Edits to a Minibinder Against a DNA-Repair Methyltransferase

The target is methylated-DNA--protein-cysteine methyltransferase from Gammaproteobacteria, possibly one domain of it, a protein that repairs DNA by transferring alkyl groups from damaged bases to its own cysteine.

Target sequence: MWFDQFDTPIGLLTIAGEPQALRHVLFPSNRHDIGDRSGWKRDGAPLRAAREQLLAYFEGERRQFDLPLDPVGTPFQRRVWTVLAEIPFGATWSYGDVARRLGEPKAVRAVGAANGRNPLPILLPCHRVIGADGSLTGFGGGLPIKQFLLAHEGVGTPQASLAF

The site considered here combines the strand residue D7, the loop T8 to G11, the helix residues F58 and E59, a helical stretch from P144 to H152, and the loop segment from G154 to F164. It therefore offers greasy surface, exposed backbone and a few charges.

The binder is a minibinder of 84 residues, and every edit below is made to it. The starting design has no confidently modelled pose.

Starting design: SKLDKKVYRILEAVLDHVKPLGEKLANAVKEIMEKVKAGASKKELEKKTKEVQEMLKEDDDPKYKENRKMADHLLKRILKILKQ

This is the structural model for those sequences.
Amino acid sequence: MWFDQFDTPIGLLTIAGEPQALRHVLFPSNRHDIGDRSGWKRDGAPLRAAREQLLAYFEGERRQFDLPLDPVGTPFQRRVWTVLAEIPFGATWSYGDVARRLGEPKAVRAVGAANGRNPLPILLPCHRVIGADGSLTGFGGGLPIKQFLLAHEGVGTPQASLAF
Amino acid sequence: SKLDKKVYRILEAVLDHVKPLGEKLANAVKEIMEKVKAGASKKELEKKTKEVQEMLKEDDDPKYKENRKMADHLLKRILKILKQ
């Protein structure tokens, strides 16, 4: 598996996969360990399109990605991650919205767990899923990164005292 | 306006990132937020935003490097929006 690392506003981002099958986007600190990386070989050339598109996203020049993604997971996890790709830049859905979109309206907690284990955050926009009360839980990159990504996309954090 | 609300939402995130750096930076960001609510001109908002960027450059505490980096990027985002 090839990997590359590059500096972003949210710290050192790692991407990993093959030219036709991107498998990981990793924040500097992740809640879920992806296991052994010892077989990963650093080479940016096979991952150039992914690196360029992610950098353009952070510069505000790209809102959608055109990359071959291969997120590895259970059938249920992959269904959740496919639904995430439907959430537009600058929009948010609740965990209940995602569950209903799946046809699994009772699976809200399981959707949250799958959302937090998304192997391709940003590219599959798990940061765009929020609690019905506006809470920012269920994101594998932690609260500061989720807040940053939402603000970058023009979505503010809810505050009860913001009336003007 | 839609543009004012977008700038305000980004400033909320800037404030959260700079609060640990101290009251001087936090108050500078809050001042911009109040000027947005008051309908201040794009030119005035741009000037105030650049002033906060300069204040961020003056802070060198390694504990808050990531806070400054995220805040600076969001401030650049605001400047880009204001120039449209």

All structures and all gains, losses and ties described here are computed estimates, not measurements.

1. The first mutant carries K6T + R9N, both in helix 1 of the starting design. K6T + R9N is predicted to strengthen binding to the target, and becomes the running best. With no reliable earlier pose, old and new contacts cannot be compared. In the new model, N9 hydrogen-bonds to the backbone of the target's G154 and packs against V155 and G156, while T6 only grazes G154. A small polar side chain plausibly suits this exposed loop backbone, but the two edits are not separated.

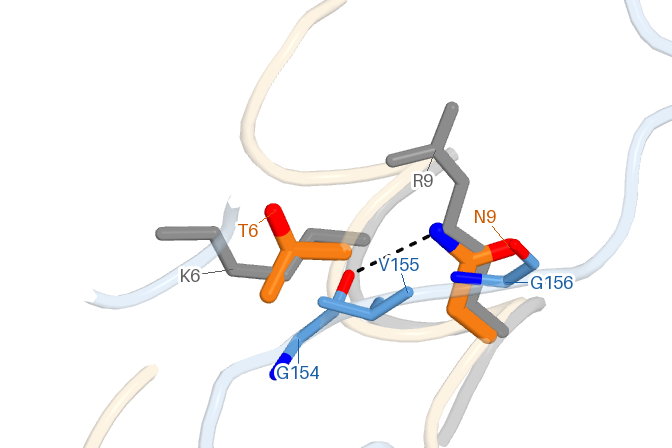
Close-up of K6T + R9N, with the old side chains gray, the new ones orange and the target's G154, V155 and G156 blue. Throughout, dashed lines are the polar contacts of just the one model drawn; only those that persist from model to model count as bonds in the text.

2. The next mutant makes one edit, E66Q, in helix 4. What the E66Q variant does to predicted binding, relative to the running best, is improve it greatly, so it is carried forward. E66 has only slight contact with the target's I10 and G11. Q66 hydrogen-bonds to the backbone of P9 and packs on I10. Elsewhere, the binder's Y8 gains packing on A160 and A163, and E12 a hydrogen bond to T157, while M70 loses P144. Removing a negative charge while keeping a polar side chain probably helps here.

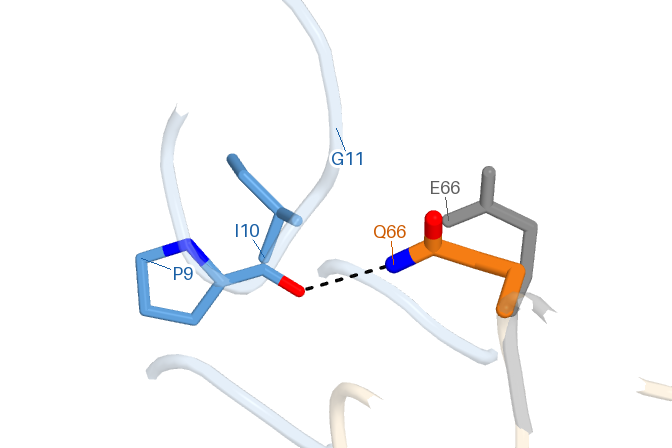
Close-up of E66Q with the target's P9, I10 and G11.

3. This mutant combines N9H in helix 1 with Q66T in helix 4. In our computational screen, N9H + Q66T was predicted to weaken binding severely, and the running best stands. H9 keeps packing on the target's G156 but loses V155 and the hydrogen bond to G154. T66 merely brushes P9 and I10, where Q66 had bonded and packed. Y8 also loses A160 and A163, and K69 its salt bridge with D7, though H73 gains a hydrogen bond to H152. Threonine's shorter side chain may explain part of the loss.

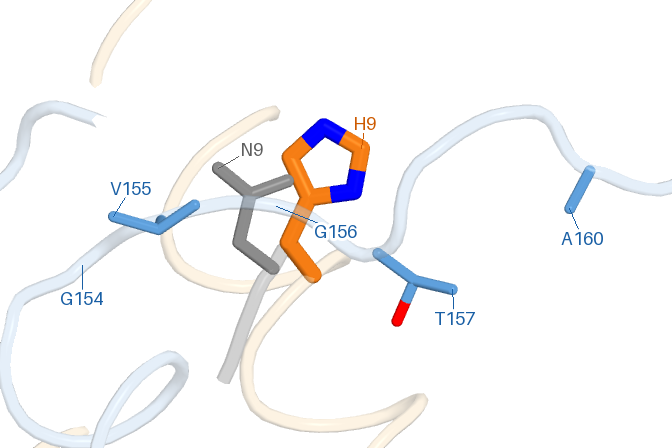
Close-up of N9H with the target's G154, V155, G156, T157 and A160.

4. Two helix 4 edits come together here: K69R + L74V. K69R + L74V is predicted to weaken binding to the target, so neither is kept. R69 retains the salt bridge with the target's D7 and the hydrogen bond to the backbone of T8, but no longer packs on P9. V74 still packs on F148 and A151, though valine is smaller than leucine. Helix 1 suffers too: Y8 loses A160 and A163, and N9 its bond to G154. Small gains by the binder's I10, D16 and Q66 evidently do not compensate.

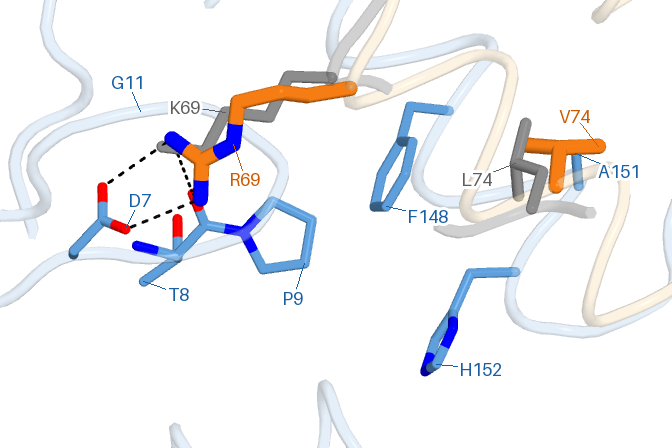
Close-up of K69R + L74V with the target's D7, T8, P9, G11, F148, A151 and H152.

5. Helix 1 receives both edits in this mutant, Y8W + H17P. What the Y8W + H17P variant does to predicted binding, relative to the running best, is reduce it sharply; it is set aside. Y8 packs on the target's A160, A163 and F164, whereas W8 keeps only F164. H17 packs on P144, and P17 has no steady contact. Q66 and M70 also lose I10. Proline tends to disrupt helices, which may contribute, but the larger tryptophan cannot be judged separately.

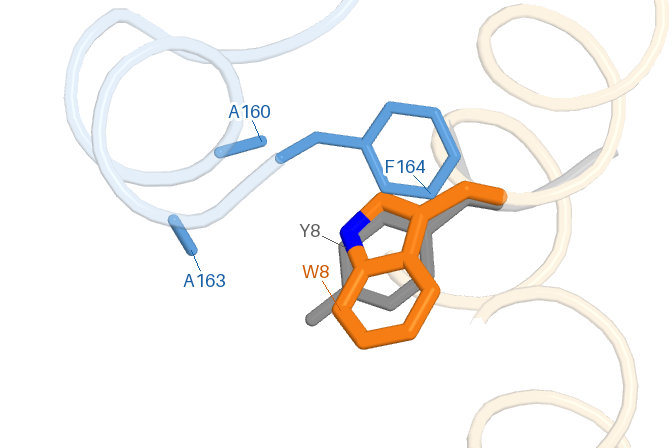
Close-up of Y8W with the target's A160, A163 and F164.

6. This mutant pairs D16E in helix 1 with K69R in helix 4. In our computational screen, D16E + K69R was predicted to leave binding about unchanged, and the running best is retained. D16 hydrogen-bonds to the target's Q147, while E16 hardly reaches it. R69 packs on P9 but loses the salt bridge with D7 and the bond to T8. L74 gains packing on H152, which may offset some of this. Both edits preserve charge, so the polar contacts they lose may matter little.

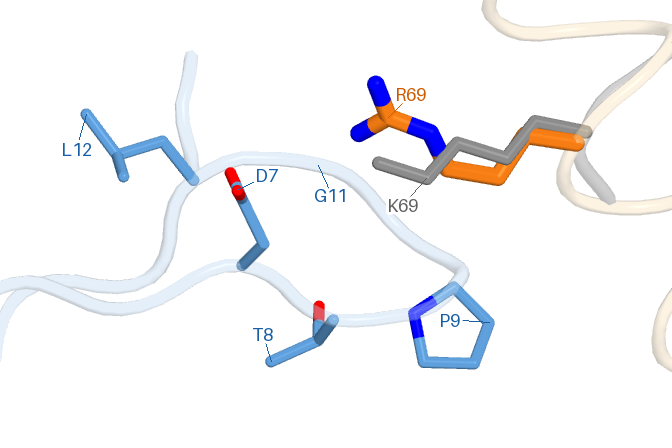
Close-up of K69R with the target's D7, T8, P9, G11 and L12.

7. The edits are E12Q in helix 1 and H73F in helix 4. E12Q + H73F is predicted to weaken binding to the target severely, and is not carried forward. E12 hydrogen-bonds to the target's T157 and packs on A160; Q12 has only marginal contact with T157. F73 keeps H73's packing on P9 and F148 but loses the hydrogen bond to the backbone of F58, which a phenylalanine side chain cannot make. K80 also loses its bond to E59. The likely lesson is that greasy contact alone does not replace histidine here.

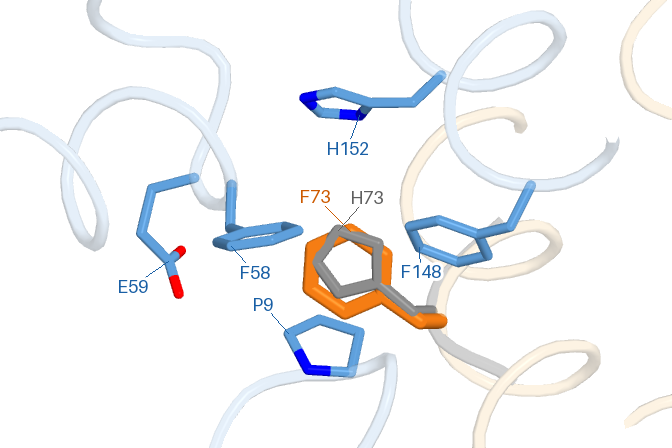
Close-up of H73F with the target's P9, F58, E59, F148 and H152.

8. Here N9T in helix 1 joins M70I in helix 4. What the N9T + M70I variant does to predicted binding, relative to the running best, is reduce it greatly, so the earlier design stays. The pose shifts. T9 gives up the target's G154, V155 and G156 for a hydrogen bond to Q159. I70 exchanges I10 for Q147 and A151 while keeping F148. Q66 gains contacts with P144, but E12 loses T157 and D16 loses Q147. Because the whole binder moves, the loss cannot be assigned to either side chain.

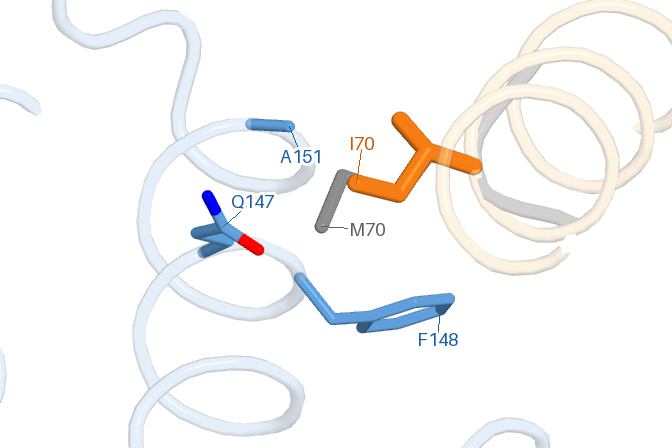
Close-up of M70I with the target's Q147, F148 and A151, the old binder laid onto the new pose.

9. Neighbouring helix 4 positions change in this mutant, H73V + L74W. In our computational screen, H73V + L74W was predicted to weaken binding severely, leaving the running best in place. H73 packs on the target's P9 and F148 and hydrogen-bonds to the backbone of F58, and L74 packs on F148 and A151. The mutant has no confident pose, so its new contacts cannot be read. Valine lacks histidine's polar group and tryptophan is much bulkier than leucine; either change could be at fault.

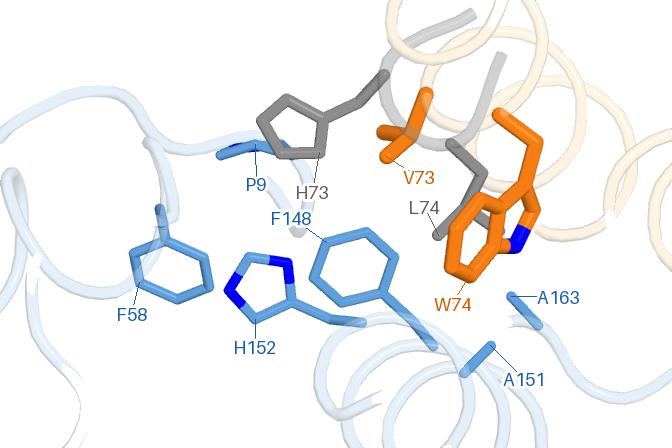
Close-up of H73V + L74W with the target's P9, F58, F148, A151, H152 and A163.

10. A single edit, K37L, is made in helix 2. K37L is predicted to leave binding to the target about unchanged, so it is not adopted at this point. Both K37 and L37 pack on the target's F164. K5 gains packing on S161 and F164, while Y8 loses A163. The charge at position 37 appears unnecessary, presumably because this contact is with an uncharged aromatic residue.

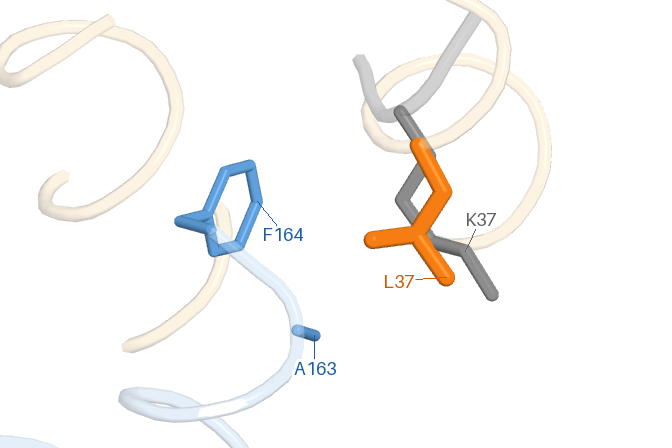
Close-up of K37L with the target's A163 and F164.

11. Positions 73 and 74 of helix 4 change again, now as H73S + L74E. What the H73S + L74E variant does to predicted binding, relative to the running best, is reduce it severely; it is discarded. The starting contacts are those described for mutant 9, and again no reliable pose remains. Glutamate places a charge where leucine had packed on the target's F148 and A151, a probable penalty, though the smaller S73 may also contribute.

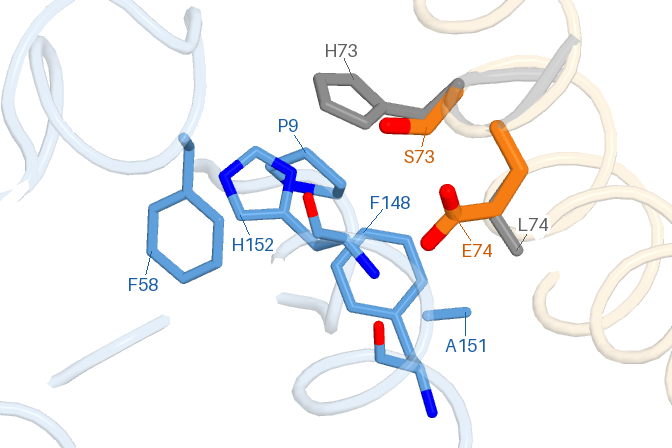
Close-up of H73S + L74E with the target's P9, F58, F148, A151 and H152, the variant laid onto the earlier design's pose.

12. Two basic residues of helix 4 are edited, K69R + R77L. In our computational screen, K69R + R77L was predicted to weaken binding severely, and the running best is kept. R69 packs on the target's P9 but loses D7 and T8. R77 sits near the like-charged R63, packs on H152 and hydrogen-bonds to its backbone; L77 retains only the packing. K5 and Q66 make new contacts, while Y8 loses A163. These contacts do not fully explain so large a drop, since mutant 6 tolerates the same losses at position 69.

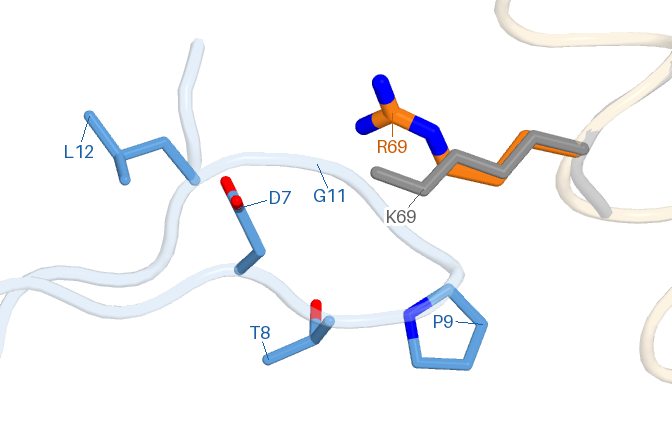
Close-up of K69R with the target's D7, T8, P9, G11 and L12.

13. This mutant places asparagine at two positions, H17N in helix 1 and K69N in helix 4. H17N + K69N is predicted to leave binding to the target about unchanged, and the running best stays. N17 loses H17's packing on the target's P144. N69 lightly touches P9, without the salt bridge to D7 or the bond to T8. Q66 moves its hydrogen bond from P9 to I10, and H73 gains one to H152. These new polar contacts may balance the losses.

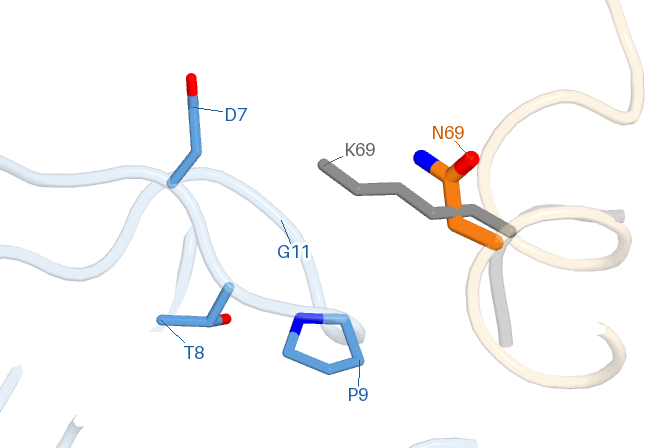
Close-up of K69N with the target's D7, T8, P9 and G11.

14. Tyrosine enters helix 1 and helix 4 in the mutant N9Y + R77Y. What the N9Y + R77Y variant does to predicted binding, relative to the running best, is reduce it severely, so it goes no further. N9 bonds to the backbone of the target's G154 and packs on V155 and G156; R77 contacts H152. No confident pose survives to show what replaces them. Tyrosine is far larger than asparagine and may fit poorly against the loop, but R77Y could equally be responsible.

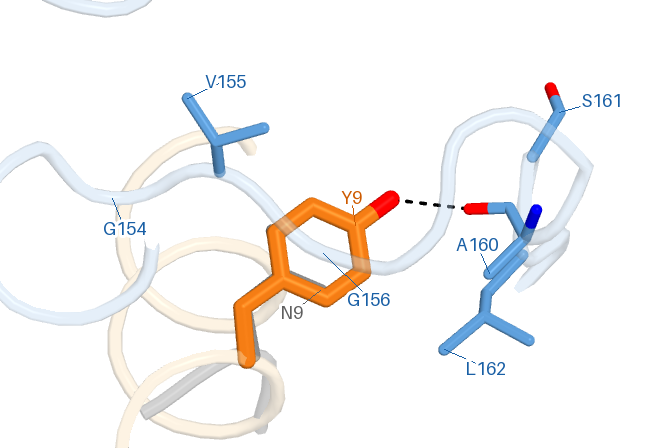
Close-up of N9Y with the target's G154, V155, G156, A160, S161 and L162.

15. The edits are E12M in helix 1 and K69N in helix 4. In our computational screen, E12M + K69N was predicted to weaken binding, and neither edit is retained. M12 has only faint contact with the target's T157 and A160, where E12 had bonded and packed. N69 again has slight contact with P9. Q66 gains a bond to I10 and L74 gains H152. Since K69N also occurs in the neutral mutant 13, E12M is the likelier source of the loss; methionine cannot replace glutamate's charged, hydrogen-bonding group.

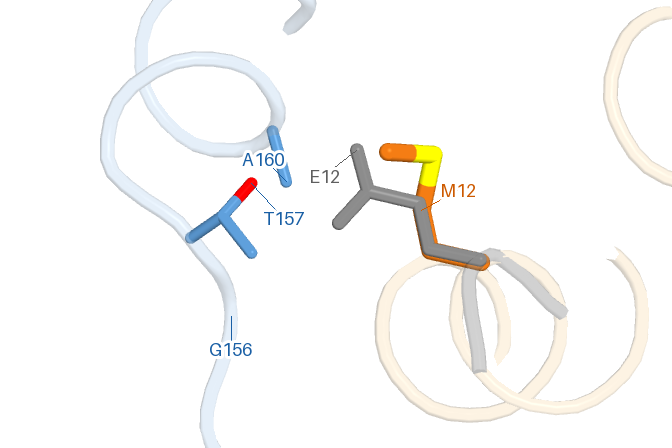
Close-up of E12M with the target's G156, T157 and A160.

16. This mutant joins H17F in helix 1 to R77L in helix 4. H17F + R77L is predicted to strengthen binding to the target greatly, and becomes the running best. H17 packs only on the target's P144, while F17 covers P144, Q147 and F148. L77 keeps the packing on H152, losing the backbone bond but also the nearby like charge of R63. K5 gains F164 and Y8 loses A163. The broader aromatic contact probably helps, although R77L is never tested alone.

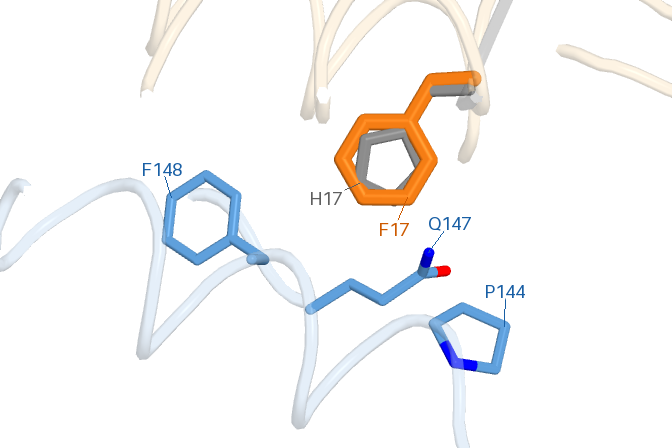
Close-up of H17F with the target's P144, Q147 and F148.

17. One helix 1 edit, K5Q, is tried on the new design. What the K5Q variant does to predicted binding, relative to the running best, is essentially nothing, so K5 remains. K5 packs on the target's F164 and Q5 has no steady contact, while N9 gains packing on G154. The contact at position 5 seems peripheral.

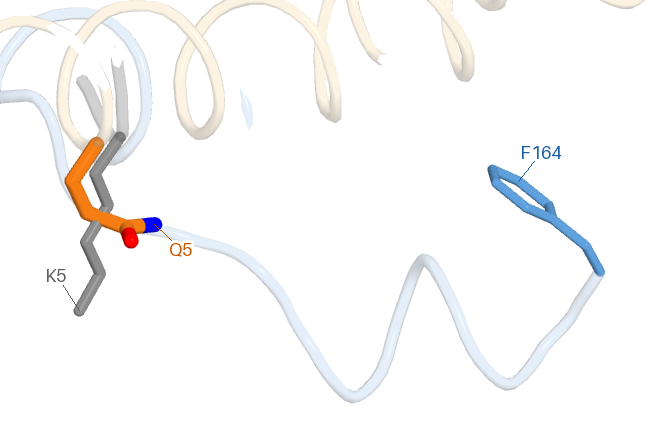
Close-up of K5Q with the target's F164.

18. The mutant K37L + L77I edits helix 2 and helix 4. In our computational screen, K37L + L77I was predicted to strengthen binding, and it replaces the running best. L37 packs on the target's F164 as K37 did, and I77 packs on H152 as L77 did. The listed contacts therefore do not explain the gain. K37L was neutral alone in mutant 10, which hints at L77I, but that test used an earlier background.

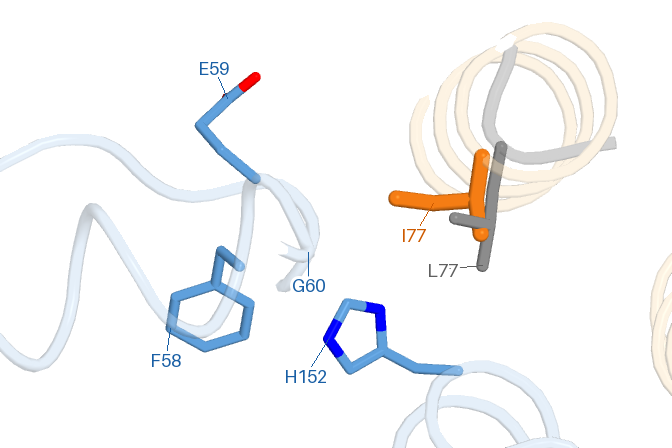
Close-up of L77I with the target's F58, E59, G60 and H152.

Mutant 18 is the best design overall, predicted to bind far better than the starting design and modelled with a confident interface.

Final design: SKLDKTVYNILEAVLDFVKPLGEKLANAVKEIMEKVLAGASKKELEKKTKEVQEMLKEDDDPKYKQNRKMADHLLKIILKILKQ

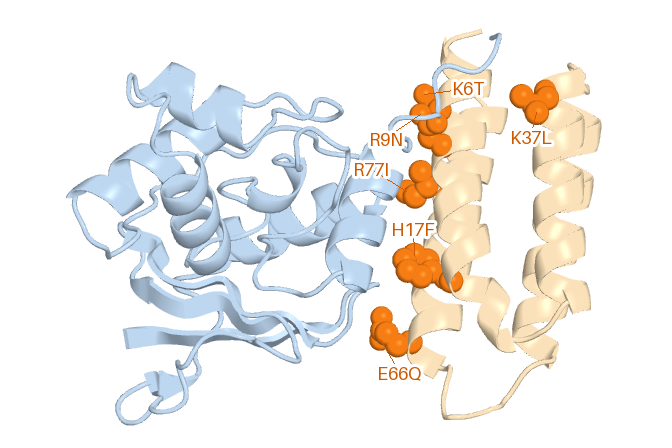
The whole final complex, with the target pale blue, the binder pale orange and the side chains that differ from the start shown as orange spheres.

The predictions favor a binder that lays greasy side chains on the target's helix while reaching the loop backbones with polar ones. Position 66 gives the clearest lesson: neutral glutamine, bonding to P9, is favored over glutamate. Position 9 favors asparagine against the G154 to G156 loop; histidine, threonine and tyrosine all appear in much weaker mutants, though always with a second edit.

On the helix from P144 to H152, phenylalanine at 17 and leucine at 74 look well suited, with M70 packing alongside on F148. Position 73 favors histidine, which both packs and hydrogen-bonds; phenylalanine, valine and serine all accompany severe losses. At 77, leucine and then isoleucine occur in improved designs, yet leucine also occurs in a poor one, so its value may depend on its partners. E12 is best left alone, since glutamine and methionine both coincide with losses.

Other positions are more forgiving. K69 keeps its salt bridge with D7 in the final model, but arginine and asparagine there each appear in a neutral mutant, and positions 5 and 37 tolerate single changes. The edits to avoid, with the doubt that paired changes leave, are a charge at 74, bulky aromatics at 9 or 74, proline at 17, and the loss of histidine at 73.